Researcher: The target is a bacterial HMA domain-containing protein: MAQVKKVTLNIQGMHCNSCASGIQMVLQSTDGVLNASANYDAKKGEVEFDEERTNIDAILKAIEQLGYKAMPQ

The starting nanobody, numbered sequentially, is: EVQLVESGGGLVQAGGSLRLSCAASGFTVSDYKMDWYRQAPGKQRVVVASIFRSGITAYSNSVKGRFTISRDNAKNTVYLQMNSLKPEDTAVYYCAADRSGVEFEEGIMYWGQGTQVTVSS

Modeller: Every structure and outcome here is a computed prediction, unconfirmed by experiment.

Researcher: The first trial is A58G+E103D+M109H. Binder A58 rests against target M25, while E103 and M109 graze target G67 and S18, respectively. What happens?

Modeller: It ranks better and becomes the incumbent. G58 skims target M25 and V26, D103 has no stable contact, and H109 still grazes S18. Binder I56 now meets target V26, perhaps because glycine makes room, though no mutation can be credited alone.

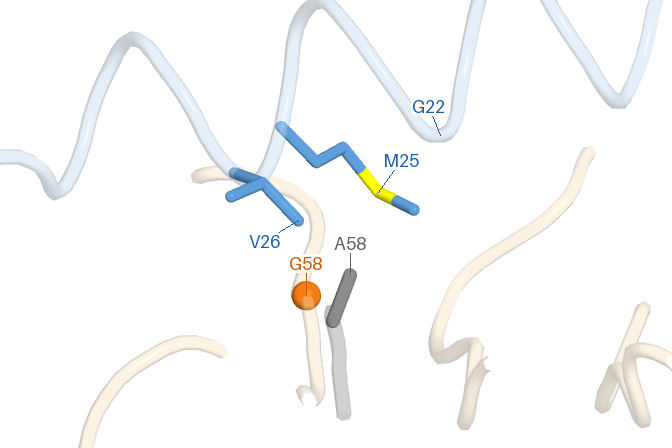
A58G, with the old side chain gray, the new residue orange and target G22, M25 and V26 blue. These views use one predicted model apiece and draw its polar contacts as dashes; the text goes by what most predictions agree on, which may be fewer bonds.

Researcher: What about Y59F+D98R+F104P? Y59 brushes target M25, D98 hydrogen-bonds to target S18, and the F104 backbone bonds to target H15.

Modeller: That ranks far worse, with no reliable placement on the target. Arginine's bulk and reversed charge, or proline's constrained backbone, may disrupt the binder's CDR3 loop.

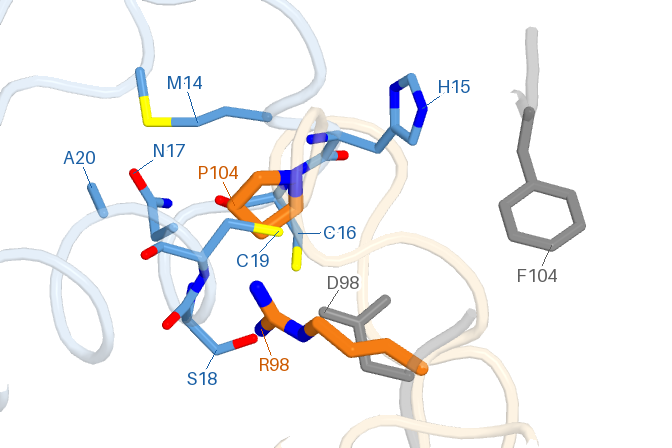
F104P+D98R overlaid on the earlier pose, near target H15, C16 and S18.

Researcher: D98W+G101H also replaces that aspartate, along with a glycine whose backbone hydrogen-bonds to target G13 and H15.

Modeller: The pair is predicted to be very harmful, and the binding position becomes uncertain. Either ring could crowd CDR3 where it approaches the target.

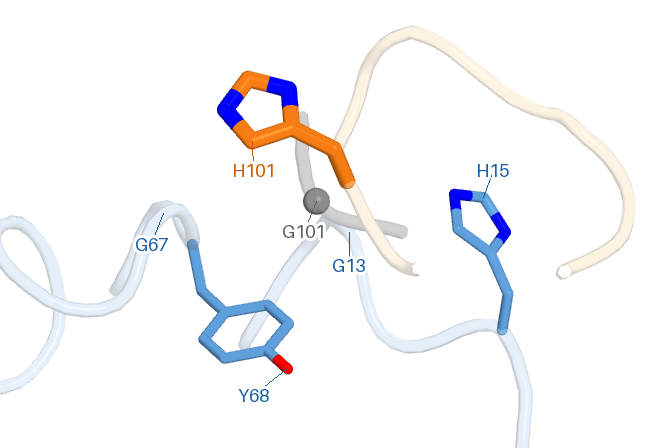
G101H beside target G13, H15, G67 and Y68.

Researcher: And G58W+G107S? G58 lightly touches target M25 and V26, and G107 grazes target H15.

Modeller: It is a much poorer predicted binder, without a dependable pose. Tryptophan may not fit beside the target helix, although G107S could contribute.

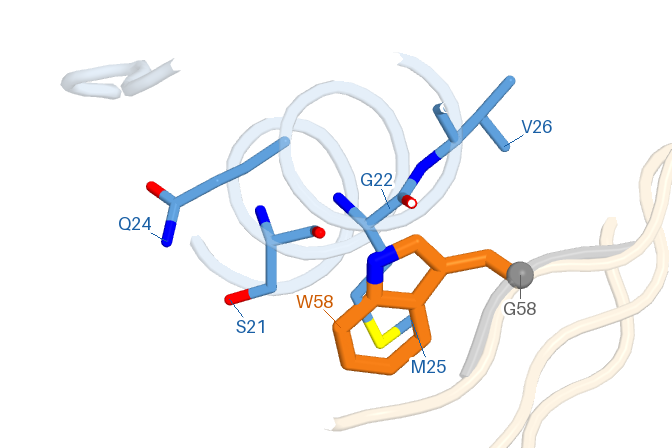
G58W overlaid on the earlier pose, near target G22, M25 and V26.

Researcher: How does S100I fare? In the incumbent, S100 of CDR3 lies against target H15.

Modeller: It ranks far worse. I100 contacts target C19 and Y68, but binder D98 loses its bond to target S18, and binder V102 loses its hold on target G67 and Y68. A purely hydrocarbon side chain here seems to unsettle the surrounding loop.

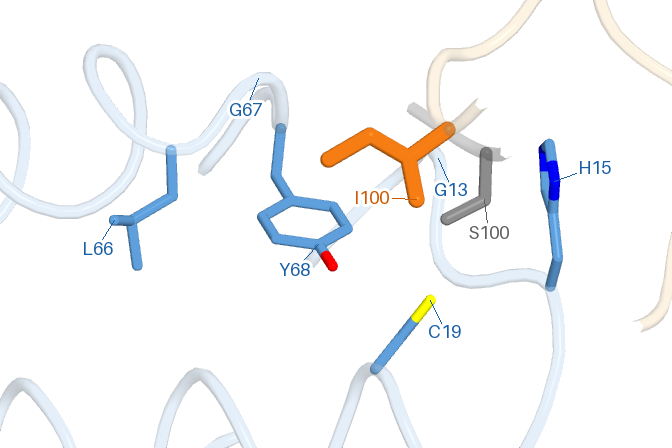
S100I among target H15, C19 and Y68.

Researcher: G101L+E106Y changes the glycine bonded to target G13 and H15, plus a glutamate that brushes H15.

Modeller: The prediction is that this is very harmful, and no trustworthy pose emerges. Glycine permits backbone angles that leucine disfavors, which may matter here, but E106Y is not ruled out.

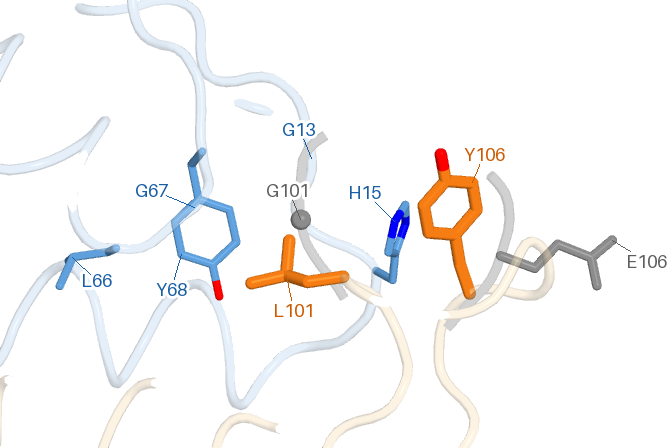
G101L+E106Y overlaid on the earlier pose, near target G13, H15 and Y68.

Researcher: What does D98G do alone, given the aspartate's hydrogen bond to target S18?

Modeller: It ranks worse. G98 makes no lasting contact, binder K64 loses its bond to target S29, and binder S100 stops packing against target H15. Since arginine and tryptophan also appear in poorer variants, aspartate's short, hydrogen-bonding side chain probably suits this spot.

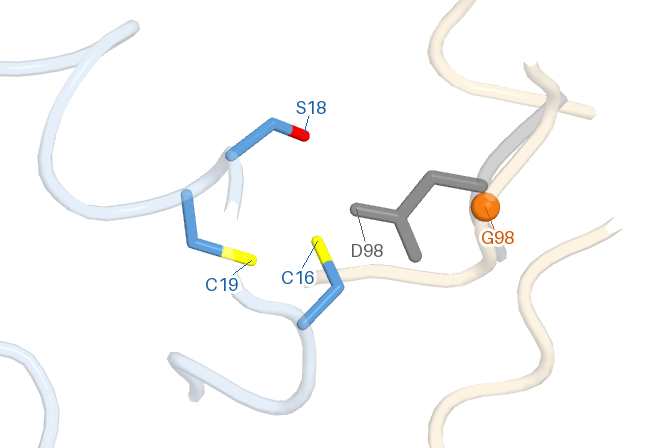
D98G near target C16, S18 and C19.

Researcher: Next is S50I, in CDR2, where the serine only grazes target M25.

Modeller: This is a much better predicted binder and the new incumbent. I50 packs against target S18 and M25. Binder K33 gains contact with target C19 but loses its bond to the S18 backbone, binder V47 moves from target M25 to S18, and binder H109 bonds to the target's H15 backbone. Isoleucine probably fills a hydrophobic gap beside the methionine.

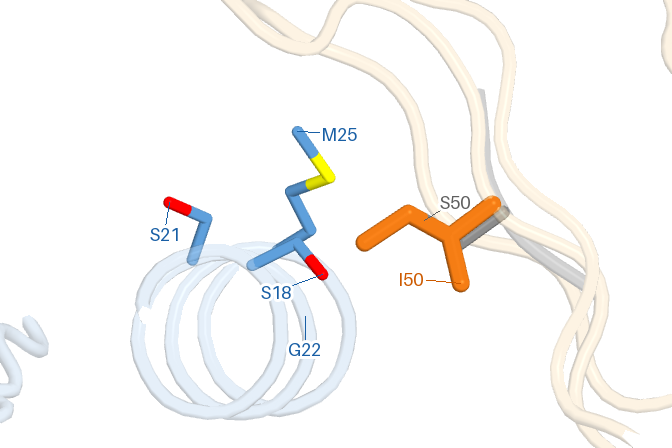
S50I facing target S18, S21, G22 and M25.

Researcher: Consider I50S+S100A+I108E. I50 meets target S18 and M25, S100 now bonds to the target backbone at G13 and H15, and I108 has no steady partner.

Modeller: The variant ranks far worse. S50 merely skims target M25, A100 trades the hydrogen bonds for contact with target Y68, and E108 stays unengaged. Reversing S50I probably explains at least part of the drop.

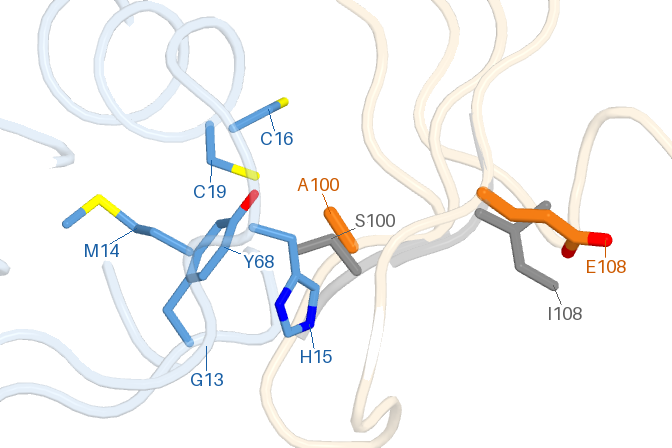
S100A+I108E with target G13, H15 and Y68.

Researcher: What of K33G+F52I+I56L? K33, in CDR1, bonds to target S18 and touches C19. In CDR2, F52 covers target G22, L66 and Y68, and I56 meets target V26 and L66.

Modeller: Together they are predicted to be very harmful. The pose shifts, G33 has no partner, I52 keeps only target L66, and L56 moves to target A62 and Q65. Losing the lysine's reach or the ring's broad surface could be responsible.

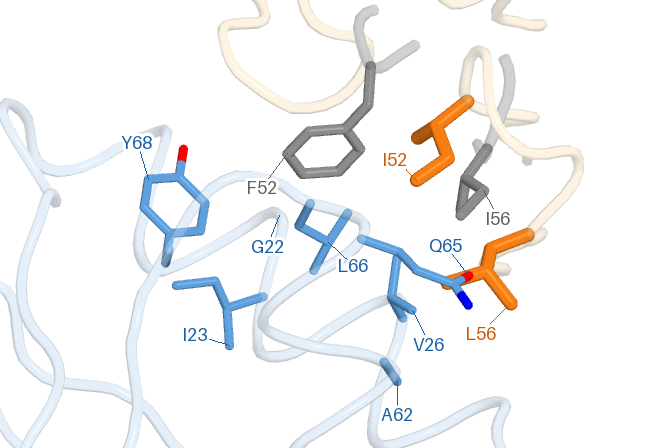
F52I+I56L near target G22, V26, Q65, L66 and Y68.

Researcher: And D35S+I56N+Y59D? D35 hydrogen-bonds to target S18, I56 rests on target V26 and L66, and Y59 brushes target M25.

Modeller: That gives a poorer predicted binder. S35 loses its bond, N56 bonds to target Q65 and keeps L66 but not V26, and D59 still brushes M25. Binder D98 also loses its bond to target S18, so a thinner polar network may share the blame with lost packing.

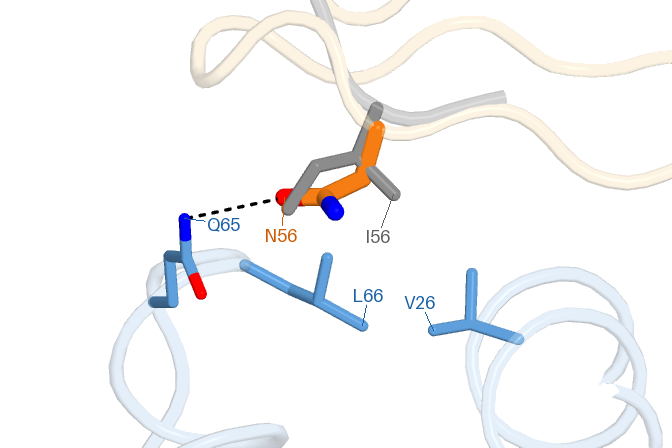
I56N beside target V26, Q65 and L66.

Researcher: S54Y+G101F replaces a serine grazing target Q65 and the glycine bonded to target G13 and H15.

Modeller: It ranks far worse. Neither aromatic residue finds a stable contact, and the glycine's backbone bonds vanish. Position 101 seems to need glycine, although its replacements always come with another mutation.

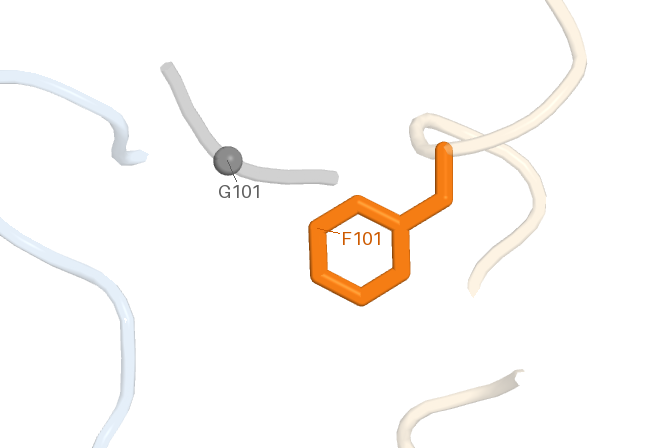
G101F, with the old binder overlaid on the new pose and no target residue close enough to draw.

Researcher: How about S100H+F104H+E106Q? S100 bonds to target G13 and H15, the F104 backbone bonds to H15, and E106 grazes it.

Modeller: These are predicted to be harmless, ranking about level, so the incumbent stays. H100 packs against and hydrogen-bonds to target Y68, while H104 and Q106 keep their predecessors' contacts. Histidine may compensate with a new polar partner, which isoleucine cannot do at position 100.

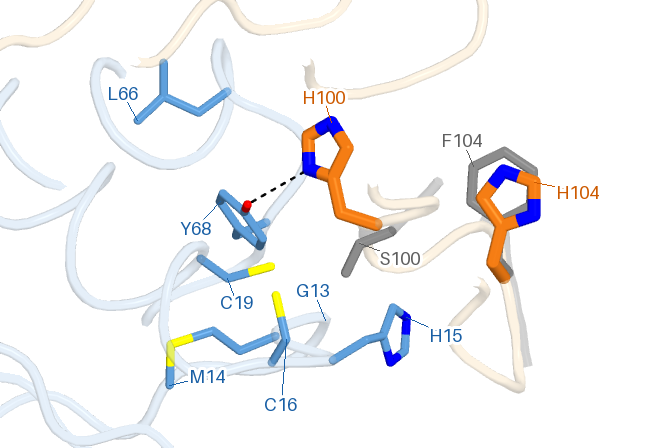
S100H+F104H around target G13, H15 and Y68.

Researcher: Take I50S+G58A+S100A. I50 sits against target S18 and M25, G58 skims M25, and S100 holds the target backbone at G13 and H15.

Modeller: The result is a much poorer predicted binder. A58 packs against target M25, but S50 and A100 make only glancing contacts, and binder I56 leaves target V26. Losing the isoleucine is again a likely cause, with the other mutations' shares unresolved.

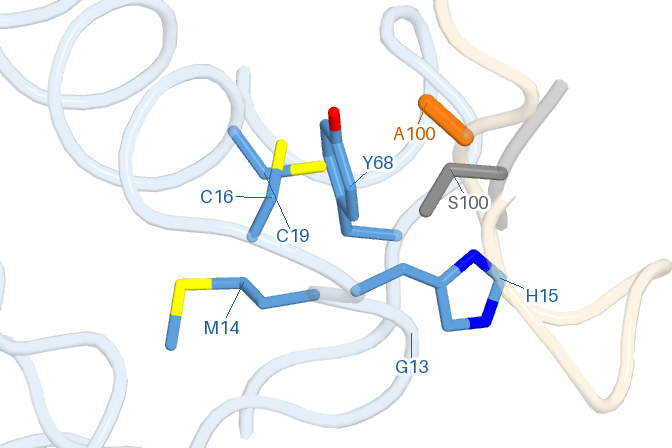
S100A near target G13, H15 and C19.

Researcher: S100A+V102P changes that same serine and a valine that touches target Q12, Y68 and K69 and bonds backbone to backbone with target G67.

Modeller: It ranks worse. Both new residues pack only against target Y68. Alanine lacks a hydroxyl and proline a backbone NH, which plausibly explains the missing hydrogen bonds.

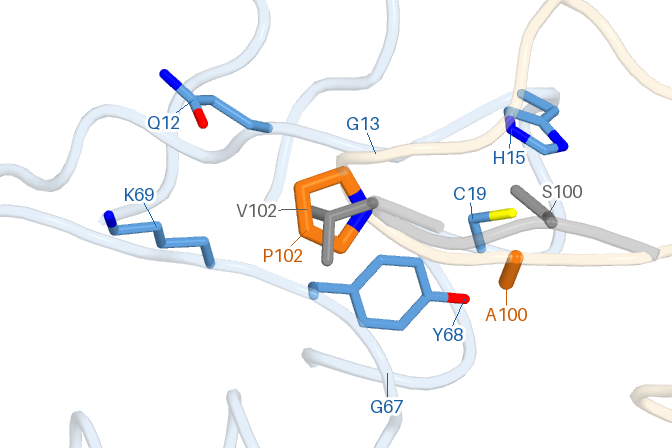
V102P+S100A with target Q12, G67, Y68 and K69.

Researcher: What happens with S100T+F104V? S100 bonds to the target's G13 and H15 backbone and leans on H15, which also bonds to the binder's F104 backbone.

Modeller: The pair is predicted to be helpful and joins the incumbent. T100 keeps those contacts, adds a bond to target H15 and reaches target C19 and Y68. V104 retains its backbone bond and now packs against H15, though binder G101 loses its bond there. Threonine may combine serine's hydroxyl with extra packing, but either mutation could supply the gain.

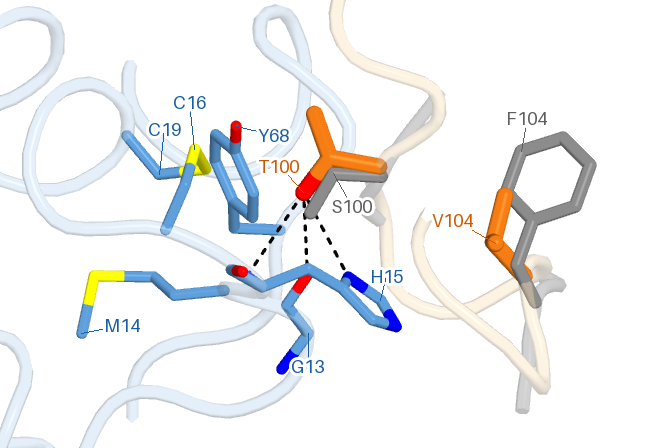
S100T+F104V among target G13, H15, C19 and Y68.

Researcher: And I50D, where the isoleucine rests on target M25?

Modeller: It ranks far worse. D50 only brushes target S18, G22 and M25, while binder K33 loses target C19 and shifts its bond to the S18 backbone. A charged group probably suits this hydrophobic spot poorly.

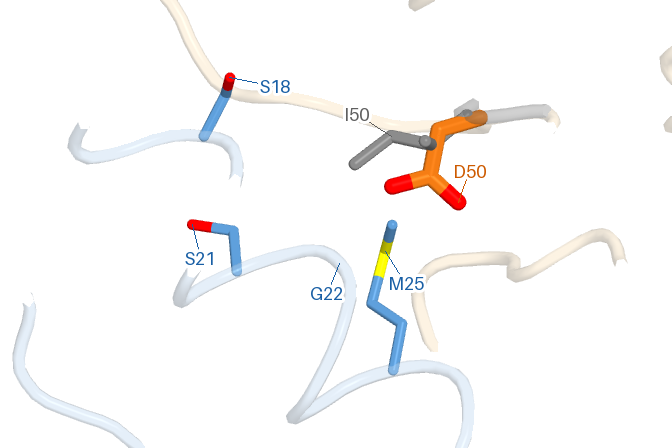
I50D facing target S18, G22 and M25.

Researcher: Which design is best overall, and what does this target want?

Modeller: The best carries S50I+A58G+S100T+E103D+F104V+M109H and ranks far better than the start, with a confidently predicted interface: EVQLVESGGGLVQAGGSLRLSCAASGFTVSDYKMDWYRQAPGKQRVVVAIIFRSGITGYSNSVKGRFTISRDNAKNTVYLQMNSLKPEDTAVYYCAADRTGVDVEEGIHYWGQGTQVTVSS

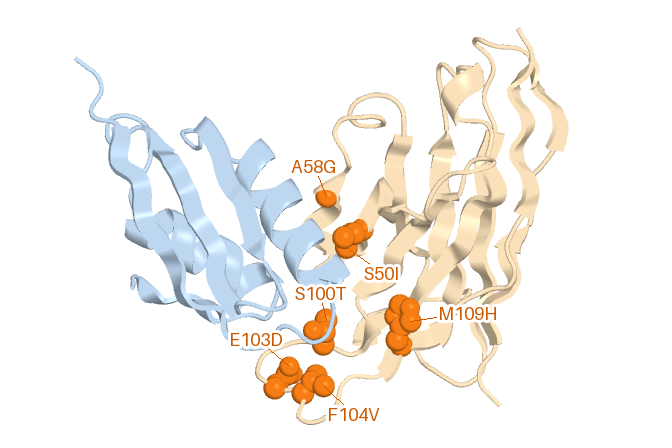
The final complex, with the target pale blue, the binder pale orange and side chains that differ from the start as orange spheres.

Modeller: The predictions favor a hydrophobic CDR2 against the target's helices, with binder I50 on target M25, F52 on target G22, L66 and Y68, and I56 on target V26, Q65 and L66. They favor polar partners for target S18, supplied by binder K33, Y37 and D98, while binder S54 and K64 bond to target Q65 and S29, respectively.

Along the target's loops, they favor a binder side chain at 100 that both hydrogen-bonds and packs, as threonine does, and backbone bonds from binder G101, V102 and V104 to target G13, G67 and H15, respectively.

Single mutations argue against serine or aspartate at binder position 50, glycine at 98 and isoleucine at 100. Combined mutations argue more tentatively against bulk at 58, 98 or 101, proline at 102 or 104, and trimming K33, D35 or F52.